# Reading an antibody interface on a Streptomyces DUF5133 protein

An arginine on a helix of the target, a DUF5133 domain-containing protein from Streptomyces, met both chains of the starting antibody Fv. It showed the range of what arginine can do, forming hydrogen bonds, pairing with an acid and lying against an aromatic ring.

Target sequence: MLLPDANTVDRLLRHYRTQERSVLARPCDLSVRRRFEDTAYTLCVLMGERTAHEAVRAAERYVAQGPPAPTEALGGLAGS

Starting design: VH: EVQLVQSGAEVKKPGESLKISCKGSGYTLTKYWIGWVRQMPGKGLEWMGLIQAEDDAIHYSPSFQGQVTISADKSITTAYLQWSSLKASDTAMYYCARSASISDQYLAHWGQGTLVTVSS VL: DIVMTQTPLSSPVTLGQPASISCRSSQSLLSLTGLTKLYWLQQRPGQPPRLLIYEASNRASGVPDRFSGSGAGTDFTLKISRVEAEDVGVYYCMQAQQFPDTFGGGTKVEIK

Predicted starting complex, target first:
Amino acid sequence: MLLPDANTVDRLLRHYRTQERSVLARPCDLSVRRRFEDTAYTLCVLMGERTAHEAVRAAERYVAQGPPAPTEALGGLAGS
Amino acid sequence: EVQLVQSGAEVKKPGESLKISCKGSGYTLTKYWIGWVRQMPGKGLEWMGLIQAEDDAIHYSPSFQGQVTISADKSITTAYLQWSSLKASDTAMYYCARSASISDQYLAHWGQGTLVTVSS
Amino acid sequence: DIVMTQTPLSSPVTLGQPASISCRSSQSLLSLTGLTKLYWLQQRPGQPPRLLIYEASNRASGVPDRFSGSGAGTDFTLKISRVEAEDVGVYYCMQAQQFPDTFGGGTKVEIK
């Protein structure tokens, strides 16, 4: 299984957070919603999750400490 | 430790330009978000916008869009706030602040502030 | 824009007594991923703002446990269990649910 590039995951998560705030501010703007949905989909594919919620959580853990390991790793759970 | 150091106080006249700075510890600015907040004398806080220098991502509050320019220089880990033509109503304290993390954009670590006084 | 309404405007408190500050948002601050995007800041006289509470109820690093935050949705409270002299200042709530970030009008805590 290939591990995602950490910089790519970081960038997509930042885009997701920005786009989430934009969608909530402009709920009727279709172009904003499309960008948000495209980012969410890409995160789902990259993190191997079925929902945006799970993909974002996985991405947050990944950027906080790197990929999960079978043994105890420094950096534990990320915030929020 | 996270530390943001802002440029010193400024006394200006209407119509003059100004660029103030916010320098972080070397490792803190490129992937984190830096925001600017205005506090007019005796008033509350107003969010002006955010920048993330690594992606050249800038987001302005609608109230400040076109009124100021937010920028950054990655090579010296410095963010900037600038006016092309100051007004007396720009008299305020200006804070920079860094986001809590590279993904969460809420402003967690604050600089000391830069007082800008614009008087005729 | 989300309007943040704080009460009271001023809270004079006897040293050692509790203080309670209310913040109400015009829209829910529950994000699409289940986080509450409500934050509390302290601004001591002559100082920059300082983060006290993130995501409604979590104390930031170095914040004494006499500070606590609670609430959900649109109604939030900051409590100081026993006010100390160093707690004098203005307290702001802030939302980061949607652009632009917005702040409450502030609550001045002072010793009477």

None of these binders was made or assayed, and all structures and binding effects are predictions. Binder residues carry H: for the heavy chain or L: for the light chain and are numbered sequentially along each, without an antibody numbering scheme. Target residues, such as that arginine, R21, have no prefix. Each trial edited the baseline, meaning the best design up to that point.

## Trial 1: H:Q52Y, L:Q98Y and L:D101Q

Together, H:Q52Y, L:Q98Y and L:D101Q lowered predicted affinity relative to the baseline. H:Q52 in CDR-H2 had rested against R14, while in CDR-L3, L:Q98 had lain against L24 and A25 and L:D101 had formed a salt bridge with R21. The variant could not be placed reliably on the target, so its contacts were unknown. Either the bulky tyrosines or the lost charge could have been responsible, and the edits were dropped.

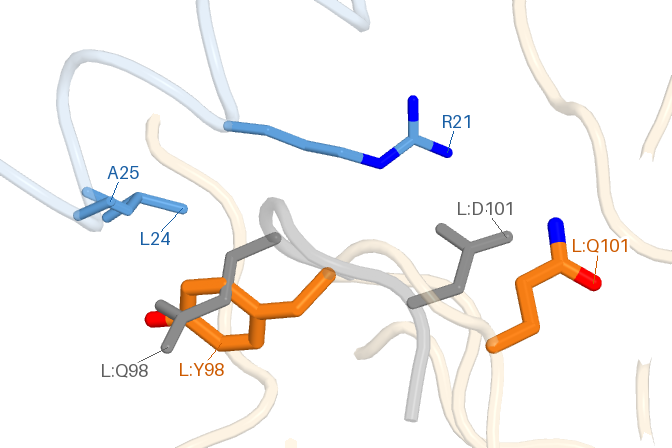
L:Q98Y and L:D101Q near R21, L24 and A25, with old side chains in gray, new ones in orange and target residues in blue. Each close-up shows one of several predicted models, with close polar atoms joined by dashes; the text counts only contacts that most of the models share.

## Trial 2: L:Q97L

With L:Q97L, predicted binding held about steady. Glutamine and leucine both leaned on L24 from CDR-L3, so a more hydrophobic partner brought no evident net gain. Elsewhere, the hydrogen bond from L:T33 to R17 disappeared. The baseline kept its glutamine.

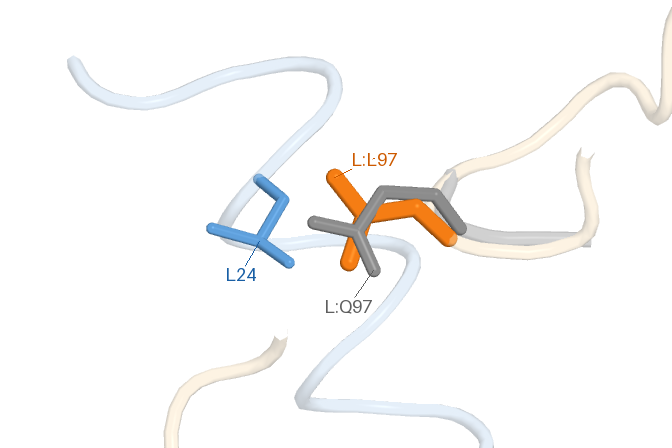
L:Q97L beside target L24.

## Trial 3: L:F99G

The L:F99G variant had lower computed affinity than the baseline. The CDR-L3 phenylalanine had covered T18 and R21, and with glycine no dependable binding mode emerged. Removing the ring probably cost packing surface and may also have loosened the loop. The edit was discarded.

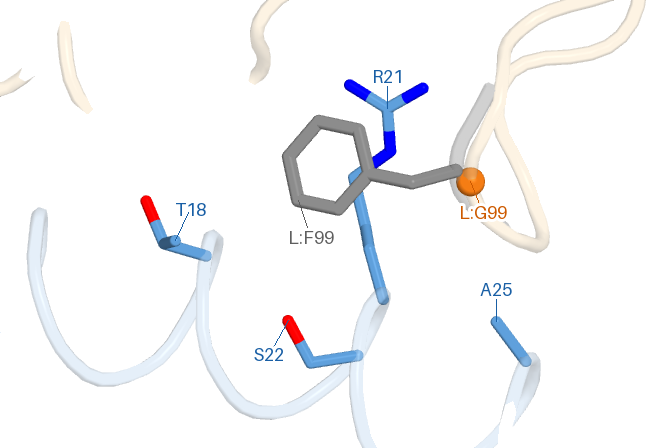
L:F99G laid onto the baseline pose, near target T18, R21, S22 and A25.

## Trial 4: H:D104R, L:L35V and L:D101Q

Combining H:D104R, L:L35V and L:D101Q reduced modelled affinity. H:D104 in CDR-H3 had paired with R17, although it also sat near the like charge of E60. L:L35 in CDR-L1 had only grazed R17, and L:D101 had paired with R21.

The new complex was too uncertain to read. Taking acids away from target arginines, and facing one with another arginine, was a plausible cause, but no single edit could be blamed. None was kept.

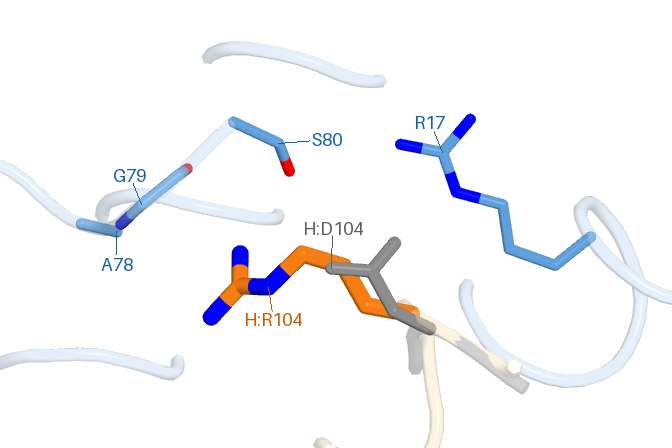
H:D104R superimposed on the baseline pose, with target R17, A78, G79 and S80.

## Trial 5: L:L32K

With L:L32K, predicted binding weakened. This CDR-L1 leucine had nestled against E20, L24 and F36 while making a backbone hydrogen bond to E20. The lysine variant had no trustworthy placement. Although E20 offered an opposite charge, L24 and F36 probably made the site too hydrophobic for lysine. Leucine stayed.

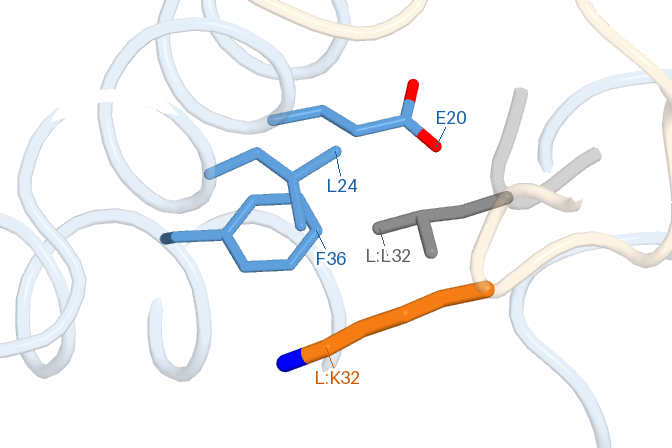
L:L32K among target E20, L24 and F36.

## Trial 6: H:Q52E, L:F99D and L:P100D

The variant carrying H:Q52E, L:F99D and L:P100D had lower predicted affinity and was set aside. Previously H:Q52 had met R14, L:F99 had covered T18 and R21, and its neighbour L:P100 had brushed R21. Acids near arginines can look attractive, yet no clear bound arrangement resulted. Losing the ring, losing proline's rigidity or crowding negative charge near L:D101 could each have outweighed that attraction.

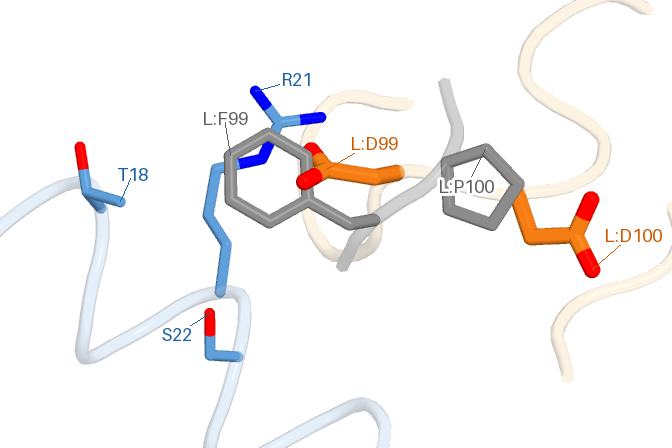
L:F99D and L:P100D laid onto the baseline pose, beside target T18, R21 and S22.

## Trial 7: L:E55S

L:E55S left computed affinity roughly where it was. Neither glutamate nor serine at this CDR-L2 position made a lasting contact with the target, which fitted the indifference to size and charge. The baseline was unchanged.

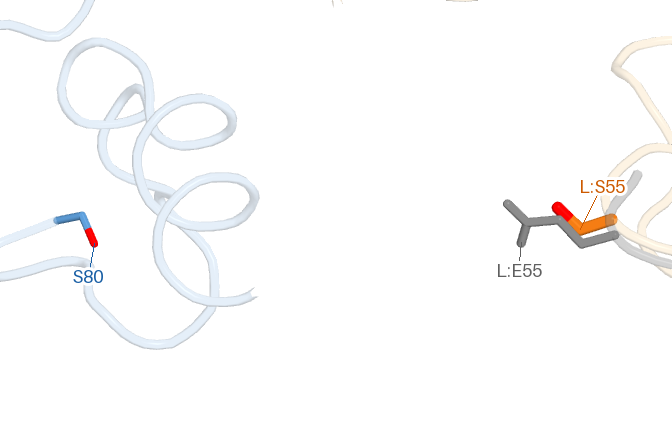
L:E55S shown with target S80.

## Trial 8: L:S31L

With L:S31L, modelled binding became weaker. The CDR-L1 serine had only skimmed E20, and the variant's position on the target was uncertain, so the contacts did not explain the loss. Leucine may have crowded the loop next to L:L32. Serine was retained.

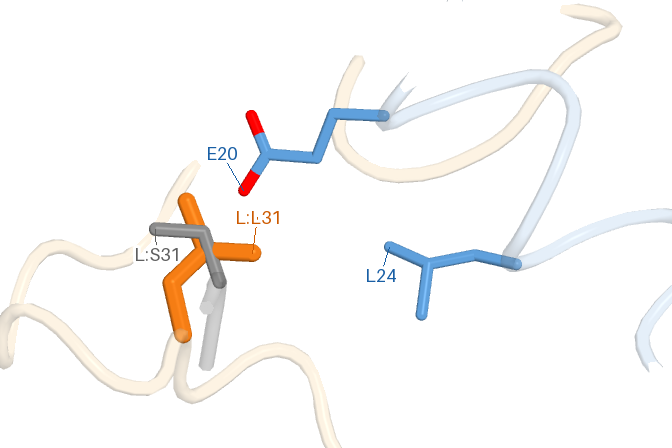
L:S31L overlaid on the baseline pose, near target E20 and L24.

## Trial 9: L:E55N

The L:E55N variant was similar to the baseline in predicted affinity. Asparagine, like glutamate and serine, found no persistent partner on the target. H:I102 picked up packing against V63 without evident benefit, and the edit was not carried forward.

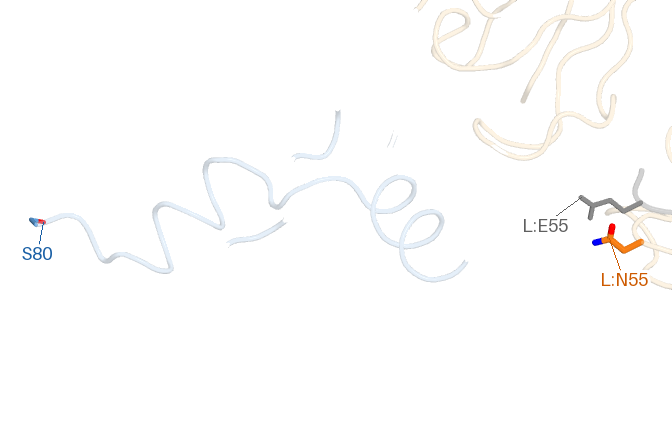
L:E55N shown with target S80.

## Trial 10: H:L50I, L:T33G and L:D101N

As a group, H:L50I, L:T33G and L:D101N lowered expected affinity. H:L50 in CDR-H2 had scarcely reached R21. L:T33 in CDR-L1 had fitted against Y16, H53 and V56 and hydrogen-bonded to R17, while L:D101 had balanced the charge of R21.

No convincing complex was obtained. Glycine lacks threonine's packing surface and hydroxyl, and asparagine keeps aspartate's shape without its charge, so either loss might have mattered. All the edits were dropped.

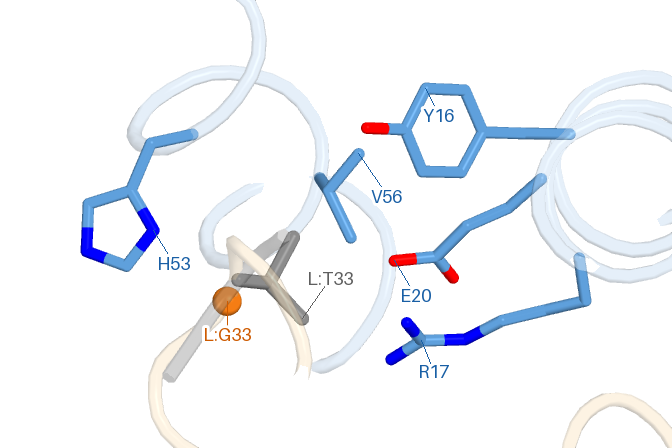
L:T33G laid onto the baseline pose, with target Y16, R17, E20, H53 and V56.

## Trial 11: L:F99T

With L:F99T, predicted binding fell off. The ring over T18 and R21 gave way to a short branched side chain, and the new contacts could not be assigned. Taken with the glycine result, this suggested that the position needed a broad packing surface, though no other large side chain was tried there. Phenylalanine remained.

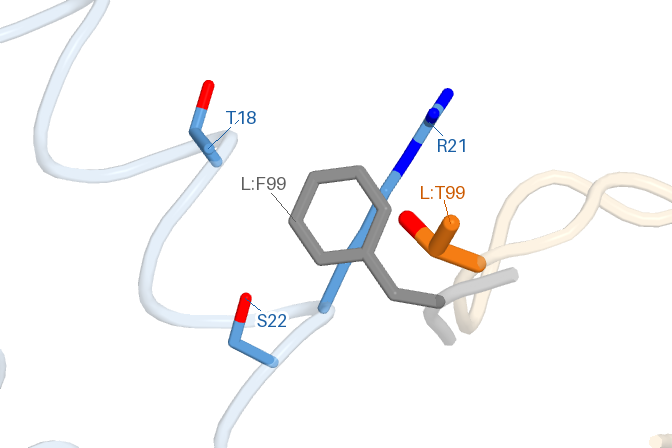
L:F99T beside target T18, R21 and S22.

## Trial 12: L:S31N, L:T33F and L:Q98Y

The variant with L:S31N, L:T33F and L:Q98Y had lower modelled affinity. The original residues had, respectively, grazed E20, engaged Y16, R17, H53 and V56, and rested on L24 and A25. Every replacement was larger, so crowding was a reasonable guess, but there was no reliable structure to check it against. The baseline stood.

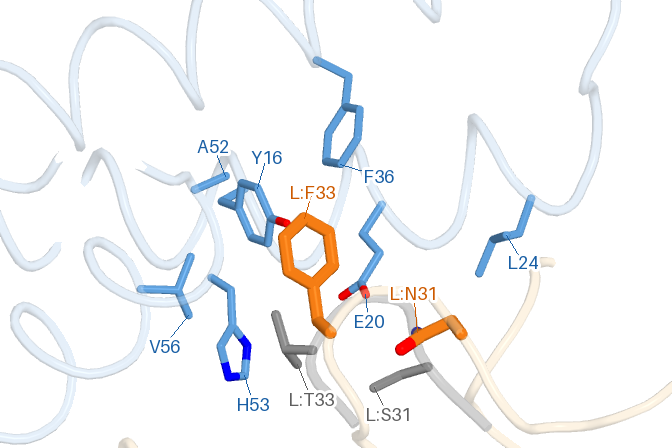
L:T33F and L:S31N superimposed on the baseline pose, with target residues including Y16, E20, H53 and V56.

## Trial 13: L:T33D

L:T33D raised predicted affinity by a large margin. Threonine's packing against Y16, H53 and V56 was lost, and its hydrogen bond to R17 gave way to a salt bridge. L:D33 also made a backbone hydrogen bond to E20, while L:L32 lost its own. In CDR-H1, H:K31 settled against D10 and R14, close to the latter's like charge.

Pairing with R17 probably outweighed the cost of putting an acid near E20. This variant became the baseline.

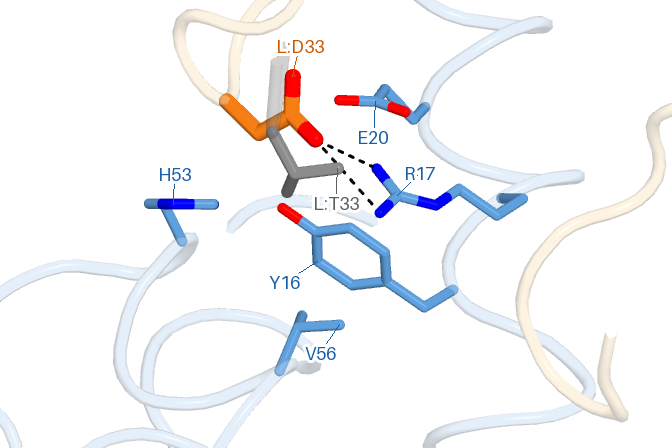
L:T33D among target Y16, R17, E20, H53 and V56.

## Trial 14: H:I102S

With H:I102S, computed binding weakened. In the new baseline, this CDR-H3 isoleucine had lain across D10, L13 and R14, whereas serine offered only a hydrogen bond to D10. H:K31 lost its packing and salt bridge with D10, along with its closeness to the charge of R14. In the light chain, L:L32 regained its backbone bond to E20, and L:D33 pressed against R17 but came near the negative E60.

In this setting, the new hydrogen bonds apparently did not repay the losses. The baseline remained the design carrying only L:T33D.

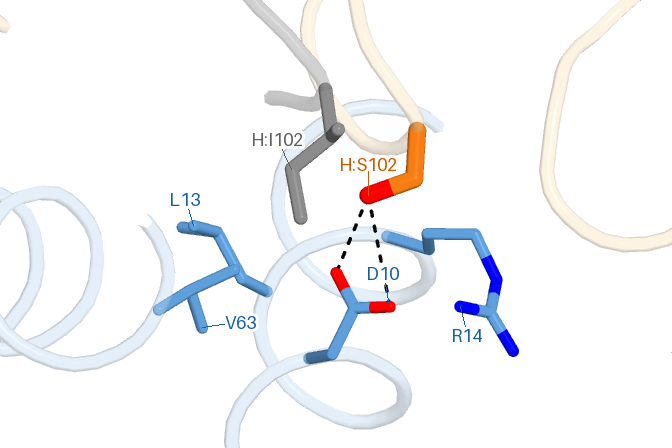
H:I102S near target D10, L13, R14 and V63.

## Trial 15: H:Q52F, H:I102S and L:D33T

The variant combining H:Q52F, H:I102S and L:D33T had higher predicted affinity than the baseline and replaced it. The binder shifted on the target. H:Q52 had made only glancing contact with R14 in the baseline, but H:F52 lay against it, joined by H:W33. H:S102 again traded packing for a hydrogen bond to D10, and H:K31 again lost its hold on D10 and its proximity to the charge of R14.

The restored L:T33 gave up the salt bridge to R17 for a hydrogen bond, returned to Y16, H53 and V56, and made a backbone hydrogen bond to H53. The backbone bond to E20 passed back to L:L32.

Aromatic rings suit arginine's flat, charged end, which made the packing around R14 an appealing explanation, especially as serine and threonine had each fared worse in single-edit comparisons. However, H:Q52F was never tried alone and the pose changed, so the credit belonged to the combination.

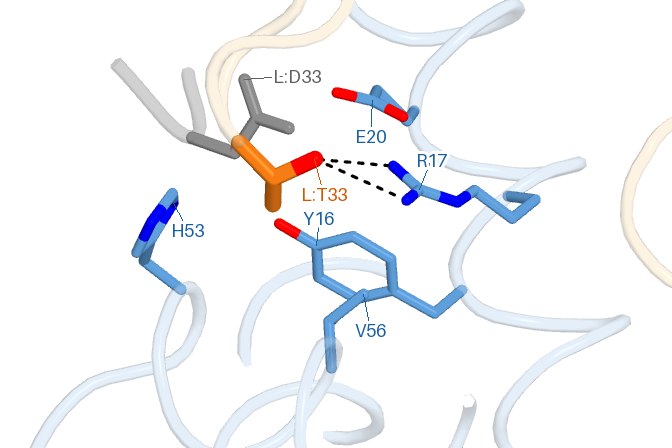
L:D33T among target Y16, R17, E20, H53 and V56.

## What the predictions favored

The best design overall came from trial 15. It differed from the start only by H:Q52F and H:I102S and was predicted to bind far better, with moderate confidence in the modelled interface.

Final design: VH: EVQLVQSGAEVKKPGESLKISCKGSGYTLTKYWIGWVRQMPGKGLEWMGLIFAEDDAIHYSPSFQGQVTISADKSITTAYLQWSSLKASDTAMYYCARSASSSDQYLAHWGQGTLVTVSS VL: DIVMTQTPLSSPVTLGQPASISCRSSQSLLSLTGLTKLYWLQQRPGQPPRLLIYEASNRASGVPDRFSGSGAGTDFTLKISRVEAEDVGVYYCMQAQQFPDTFGGGTKVEIK

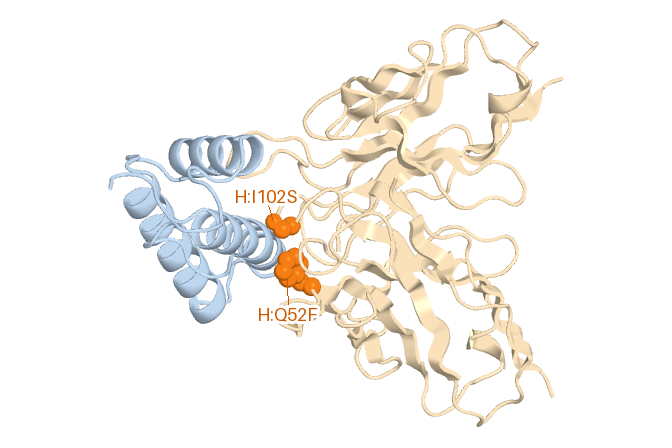
The whole final complex, with the target in pale blue, the binder in pale orange and the side chains that differ from the start as orange spheres.

The predictions favored a binder that gave the target's arginines suitable partners. R21 took an aromatic ring from L:F99, an acid from L:D101 and hydrogen bonds from H:Q105 and the L:A96 backbone. R14 had similar company in H:F52, H:W33 and H:D55. Hydrophobic L:L32 covered L24 and F36.

Other preferences appeared to depend on context. Near R17, L:D33 was strongly favored as a single edit, yet the best combination used L:T33. Near D10, H:I102 beat serine in a direct comparison, yet that same combination used H:S102. L:E55 and L:Q97 tolerated the replacements tried.

The predictions argued against shrinking L:F99, putting lysine at L:L32 or enlarging L:S31. Neutralizing L:D101, placing tyrosine at L:Q98, and putting glycine or phenylalanine at L:T33 also looked best avoided, though those edits were only seen alongside others.